Design review: a minibinder against a PilZ domain-containing protein

The target is a PilZ domain-containing protein, possibly a single domain of it, with this sequence: MMAKSGVIQISIPDRKTLQACYMPAISGGGLFVCTDKKVSLGDEVFVLANLPGQSQKIPLTGKVVWISYKQMGDKPQGFAMQLSGEKGNYYKNEAEKLLAGSMSLDCLSFTM

The starting binder has 67 residues: SSEEFKIARYNVEFAYEIIKKNPKASKEAKKLAKELKKLVKKADESSVDKIEKISNKLLDLLMNAQQ

In silico complex, binder last:
Amino acid sequence: MMAKSGVIQISIPDRKTLQACYMPAISGGGLFVCTDKKVSLGDEVFVLANLPGQSQKIPLTGKVVWISYKQMGDKPQGFAMQLSGEKGNYYKNEAEKLLAGSMSLDCLSFTM
Amino acid sequence: SSEEFKIARYNVEFAYEIIKKNPKASKEAKKLAKELKKLVKKADESSVDKIEKISNKLLDLLMNAQQ
Repeated sequence: MMAKSGVIQISIPDRKTLQACYMPAISGGGLFVCTDKKVSLGDEVFVLANLPGQSQKIPLTGKVVWISYKQMGDKPQGFAMQLSGEKGNYYKNEAEKLLAGSMSLDCLSFTM
Repeated sequence: SSEEFKIARYNVEFAYEIIKKNPKASKEAKKLAKELKKLVKKADESSVDKIEKISNKLLDLLMNAQQ
């Protein structure tokens, strides 16, 4: 790893993965990022993430609003970020379009 | 540890504010978040494991709110 950098990248290969890590309850859209990198609540972070069906990663910025500092059951270590800016709005809109198409197929498996 | 307790406390506070304003959050989710916020305010570091388990449940509710 290069000094001073730890570019956080996440791969979201399909709609199930997107549904598991996209968080519509967070204003502006949220994304749960699986990583062992330490962050603090309120930090501004930079994350490269793709949308399903696309290999190109989108540079997302946002604020850390939740920290899972260790794996707990089936929830991995990581943090949730509140998406912001022009690229964040783009990601939010595209993610919600993709999930609207799959919502009825997997709704029961994610309802608790 | 003191750091883990601080994180758990902040997580509950952030989750409560998000859930409170979310019309898709169930009444039960809102009630749980309010109760957790009260518990965390009164708790000490020996309660970290309990608070972490409850925080994970809140995270599930945040992630499943896309319904």

The site centres on the target's strand residues V65, W66 and I67. Around them lie the nonpolar M23, A25, I26, F32 and L41, and a loop bearing Y69, K70, M72 and K75. The binder meets this surface with its first and third helices. All structures and binding outcomes here are computed predictions, and none comes from an experiment. Each step makes one mutation in the incumbent, the best design so far.

Step 1. Note on L to N at position 58: it weakens predicted affinity. In helix 3, L58 only grazes target W66, whereas the asparagine packs against it. Binder L59 gains target K75, but binder M63 loses target F32. That loss, or asparagine's poor fit to helices, may outweigh the gains. L58 stays.

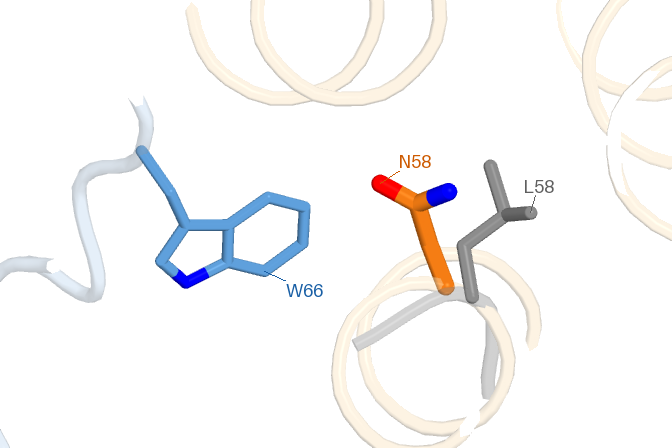
L to N at position 58 beside target W66, with the old side chain gray, the new one orange and the target blue. In every panel, a dashed line is a polar contact in that particular model; the discussion ignores those that don't recur across predictions.

Step 2. The variant with N to D at position 56 is set against the incumbent, and its modelled binding is inferior. This helix 3 residue trades packing on target M72 for packing and a salt bridge with target K75. Binder D60 already pairs with that lysine, so another acid may add too little to pay for leaving M72. N56 stays.

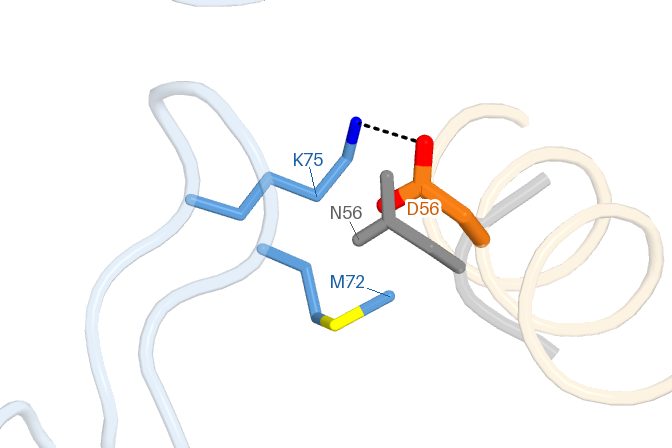
N to D at position 56, with target M72 and K75.

Step 3. Under E to G at position 4, computed affinity moves downward. E4, early in helix 1, rests against target Y69. Glycine hardly reaches the ring, and binder E52 loses its packing there too. Removing the side chain probably costs both contact surface and helix stability, and the mutation is dropped.

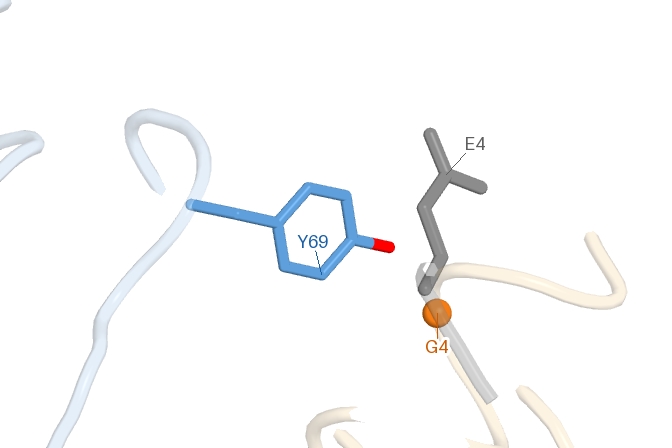
E to G at position 4, with target Y69.

Step 4. Should E change to M at position 4, recognition of the target is predicted to deteriorate sharply. The binder can no longer be placed reliably, so there are no new contacts to read. With step 3, this suggests that glutamate's charge or polarity matters near target Y69, since a similarly long side chain is no substitute. E4 stays.

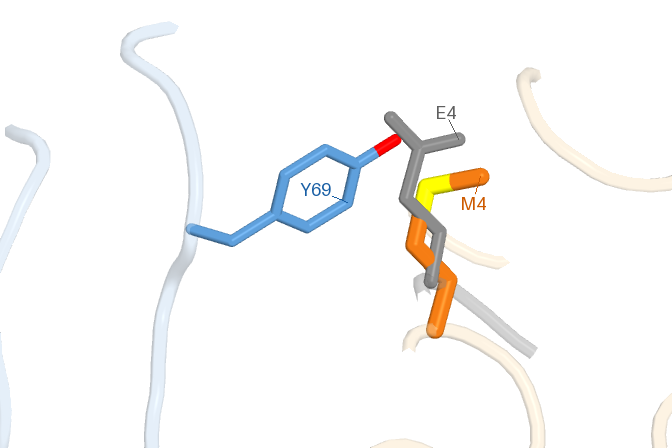
E to M at position 4, with target Y69.

Step 5. Note on I to V at position 18: it improves predicted affinity. In helix 1, I18 lies against target A25 and I26. Valine touches target I26, V65 and Q82, and its backbone hydrogen-bonds to that of target S27. Binder F14 gains target G42, and binder A25 meets the target's own A25. The smaller side chain may let the helix settle closer, although binder K24 now nears the like charge of target K92. V18 is carried forward.

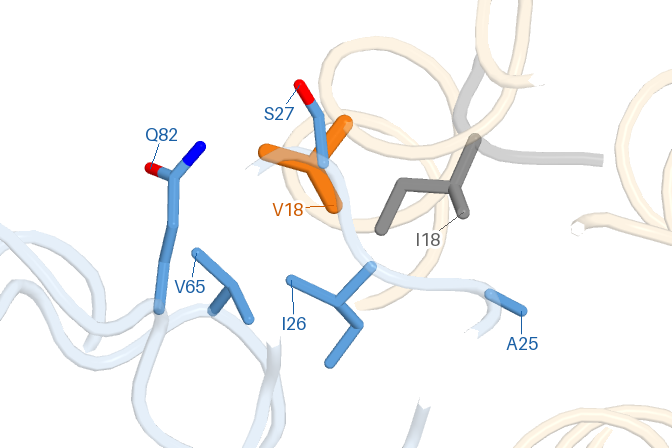
I to V at position 18, with target A25, I26, S27, V65 and Q82.

Step 6. Set against the incumbent, the variant with Q to G at position 66 is inferior in predicted binding. Neither residue, in the binder's C-terminal tail, keeps a lasting contact with the target. Binder L59 loses its packing on target F32, so the effect appears indirect. The mutation is not taken up here.

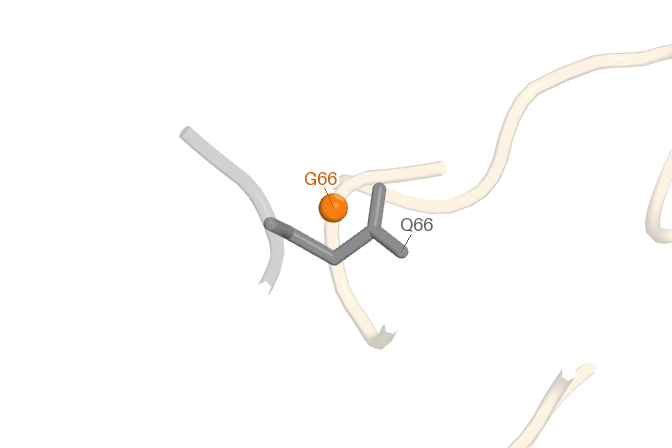
Q to G at position 66, with no target residue near enough to draw.

Step 7. Under N to D at position 11, modelled affinity falls steeply. From the middle of helix 1, N11 packs against target W66 and hydrogen-bonds to the backbone of target I67. With aspartate, the predicted complex becomes uncertain. Aspartate has nearly the same shape but lacks the amide's hydrogen-bond donor, so it plausibly breaks that bond and buries a charge. N11 stays.

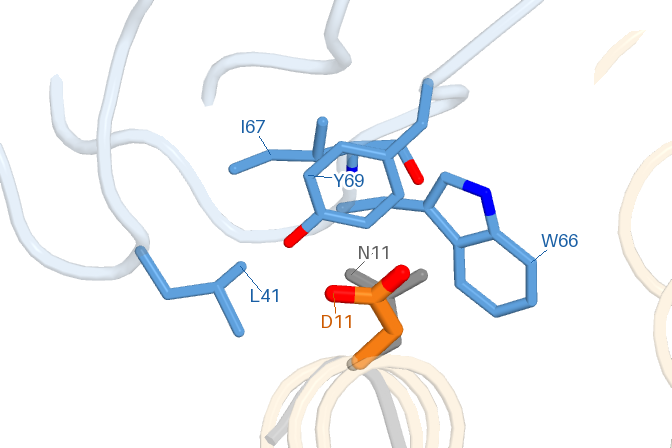
N to D at position 11, with target L41, W66, I67 and Y69.

Step 8. Should F change to Y at position 14, recognition is expected to continue much as before. Either ring reaches from helix 1 to target L41, G42 and V65. The added hydroxyl seems tolerated but finds no partner, and the incumbent keeps F14.

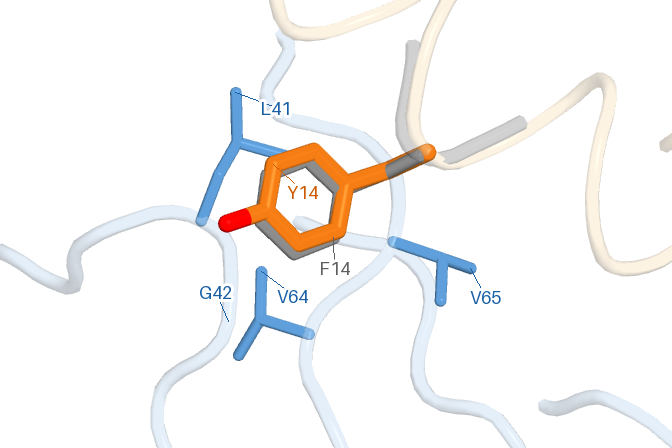
F to Y at position 14, with target L41, G42, V64 and V65.

Step 9. Note on S to Q at position 55: it raises computed affinity. Both residues pack from helix 3 against target W66, but glutamine favors helices more and may cover more of the ring. Binder E52 gains packing on target M72. Helix 1 also changes partners: binder F14 leaves target L41 and G42 for I26, while binder V18 moves from target I26 to A25. The benefit may come from this wider reseating. Q55 is carried forward.

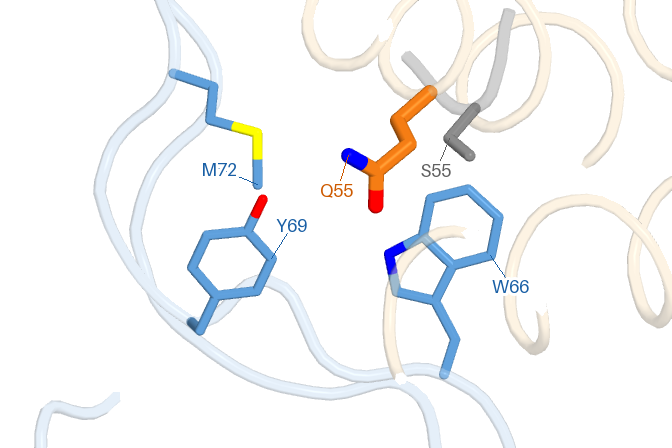
S to Q at position 55, with target W66, Y69 and M72.

Step 10. The variant with L to Y at position 62 is compared with the incumbent, and its predicted binding is far inferior. L62, late in helix 3, nestles against target M23 and W66. The tyrosine variant has no dependable placement on the target, probably because a large, rigid ring with a polar tip does not fit this nonpolar space. L62 stays.

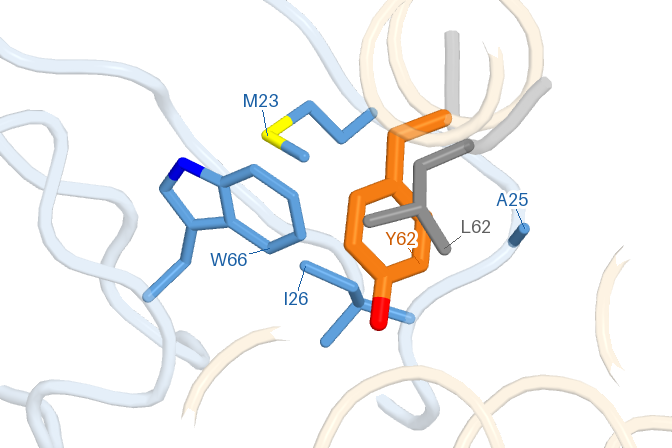
L to Y at position 62, with target M23, A25, I26 and W66.

Step 11. Under N to R at position 22, predicted affinity hardly moves. In the loop after helix 1, N22 only brushes target A25. Arginine packs there and hydrogen-bonds to the backbone of target P24, while binder Q55 gains a hydrogen bond to target Y69. The cost of ordering a long, flexible side chain may cancel these gains. N22 stays.

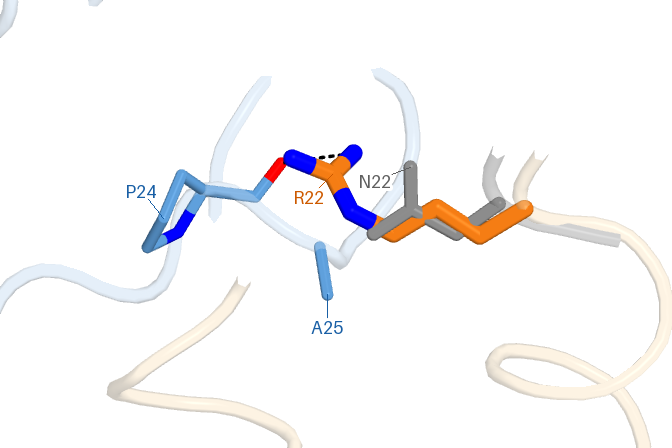
N to R at position 22, with target P24 and A25.

Step 12. Should E change to Q at position 52, modelled recognition deteriorates greatly. E52, in helix 3, forms a salt bridge with target K70 and lies against target M72. Glutamine does neither and merely skims target Y69. Binder N56 loses its hydrogen bond to the target M72 backbone, and binder F14 and V18 give up the contacts gained in step 9. Binder E4 gains a hydrogen bond to Y69. Since the side chain's size barely changes, the missing charge is the likely cause. E52 stays.

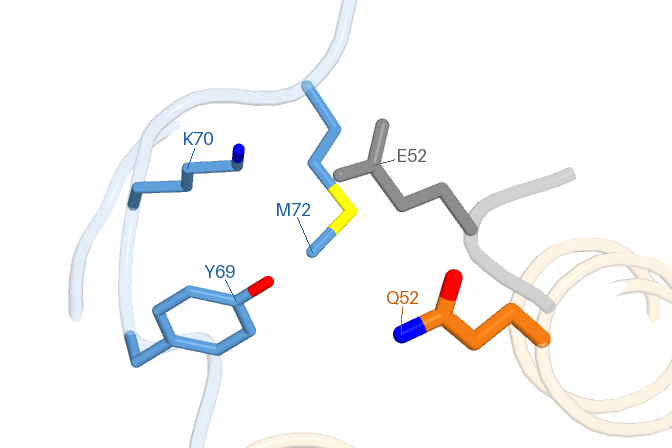
E to Q at position 52, with target Y69, K70 and M72.

Step 13. Note on M to N at position 63: it leaves predicted affinity about as it is. Near the end of helix 3, methionine packs against target A20, M23 and F32. Asparagine instead hydrogen-bonds to the backbones of target Q19, A20 and Y22, and binder L59 picks up M23. Polar bonding appears to replace nonpolar packing at roughly equal value. M63 stays.

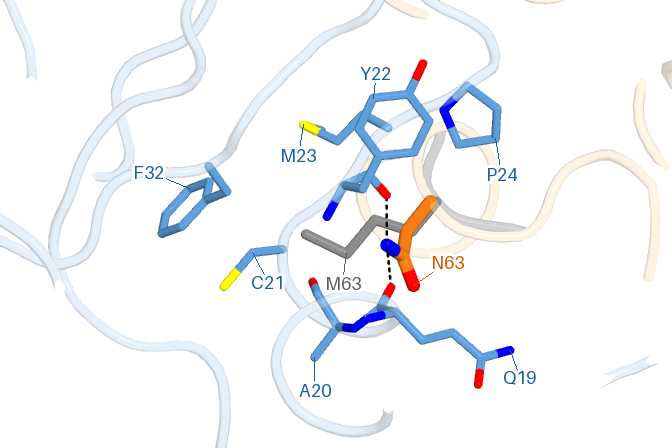
M to N at position 63, with target residues including Q19, A20, Y22, M23 and F32.

Step 14. Against the incumbent, the variant with E to I at position 52 is far inferior in computed binding. Isoleucine keeps the packing on target M72 but cannot pair with target K70. Binder E4 takes over that salt bridge, yet binder N56, F14 and V18 suffer the same losses as in step 12. The acid seems to be needed at position 52 itself, and E52 stays.

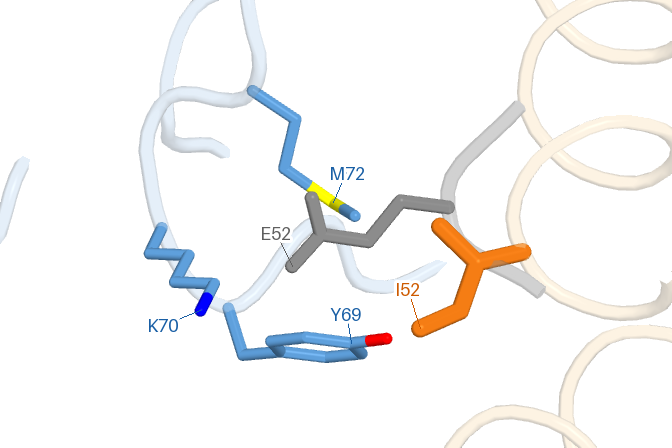
E to I at position 52, with target Y69, K70 and M72.

Step 15. Under Q to G at position 66, now made alongside Q55, predicted affinity moves upward. The tail position has no stable target contact before or after, but binder Q55 gains a hydrogen bond to target Y69. That could explain the contrast with step 6, where position 55 is serine. However, the same bond brings no net gain in step 11, so the contacts are an incomplete explanation. G66 is carried forward.

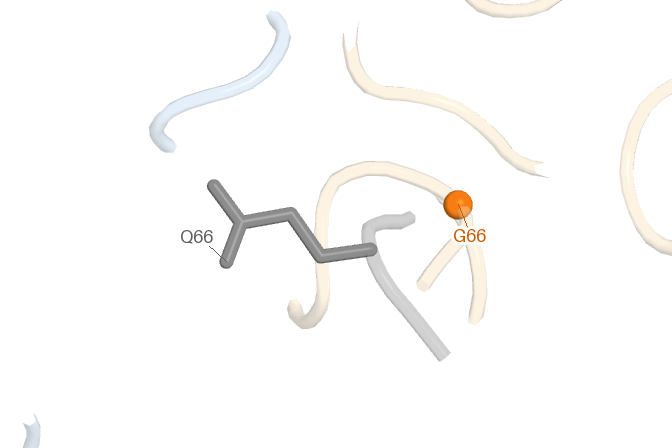
Q to G at position 66, with the old binder laid onto the new pose and no target residue near enough to draw.

Step 16. Should A change to F at position 8, recognition is predicted to deteriorate. Neither residue at this helix 1 position steadily engages the target. Yet target Y69 loses both its packing with binder I7 and its hydrogen bond with binder Q55, which suggests that the added bulk disturbs nearby residues. A8 stays.

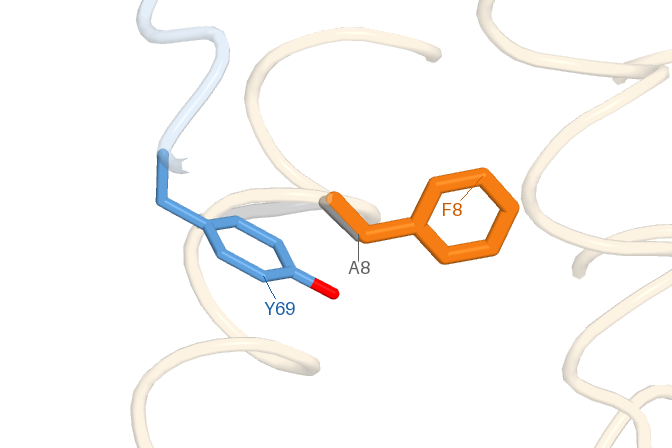
A to F at position 8, with target Y69.

Step 17. Note on V to I at position 48: it leaves modelled affinity essentially unchanged. V48, in helix 3, has no persistent target contact, and isoleucine only just reaches target Y69. The extra carbon probably buries too little surface to matter. V48 stays.

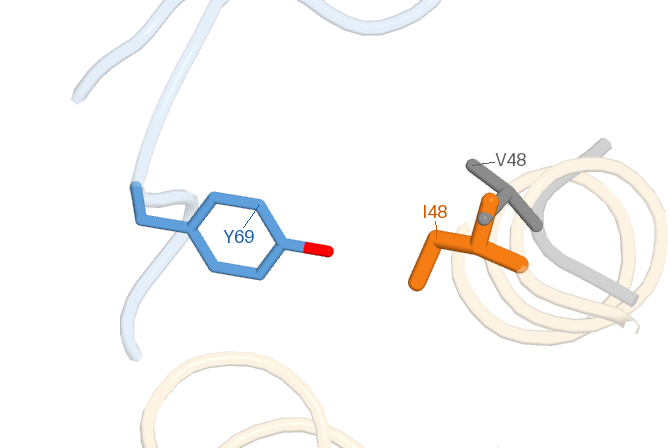
V to I at position 48, with target Y69.

Step 18. The variant with I to V at position 19 is set against the incumbent, and its predicted binding is far inferior. I19, in helix 1, makes no steady contact with the target, while valine packs against target A25. Binder V18 shifts from that alanine to target I26, binder F14 leaves I26 for target L41 and G42, and binder Q55 loses its bond to target Y69. I19 may support the helix arrangement from within the binder, and it stays.

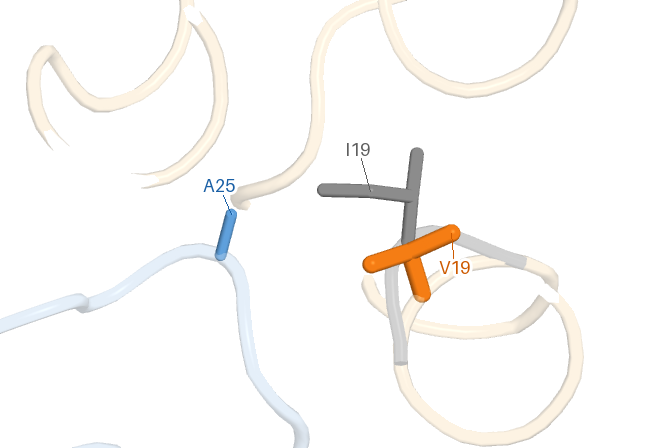
I to V at position 19, with target A25 and the old binder laid onto the new pose.

The best design carries I to V at position 18, S to Q at position 55 and Q to G at position 66. Its predicted binding is far better than the starting binder's, and its interface is modelled with confidence. Its sequence is: SSEEFKIARYNVEFAYEVIKKNPKASKEAKKLAKELKKLVKKADESSVDKIEKIQNKLLDLLMNAGQ

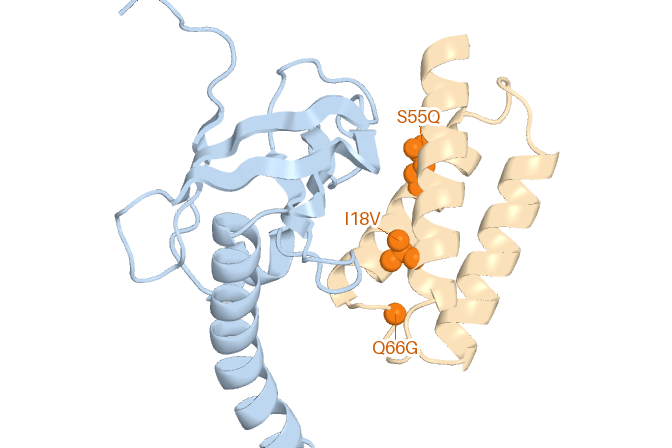
The whole final complex, with the target pale blue, the binder pale orange and the side chains that differ from the start as orange spheres.

The predictions favor a binder that surrounds target W66, here with N11, A15, Q55, L58, L59 and L62. Within that group, they prefer a neutral amide at 11 to bond with the target I67 backbone, glutamine over serine at 55, and leucines at 58 and 62. Along helix 1, binder I7 and Y10 cover target L41, either tested aromatic ring serves at 14, and the smaller valine suits 18. Facing the target's lysine-bearing loop, they favor glutamate at 52 for K70, glutamate at 4 beside Y69 and asparagine at 56 for the M72 backbone, with binder D60 pairing with K75.

Binder positions 22, 48 and 63 accept the alternatives tried, without predicted gain. The predictions argue against removing the acid at 4 or 52, adding one at 11 or 56, placing an aromatic ring at 8 or 62, or shortening I19. Glycine at 66 is favored only once Q55 is present, so a mutation away from the interface is best judged in the sequence that will carry it.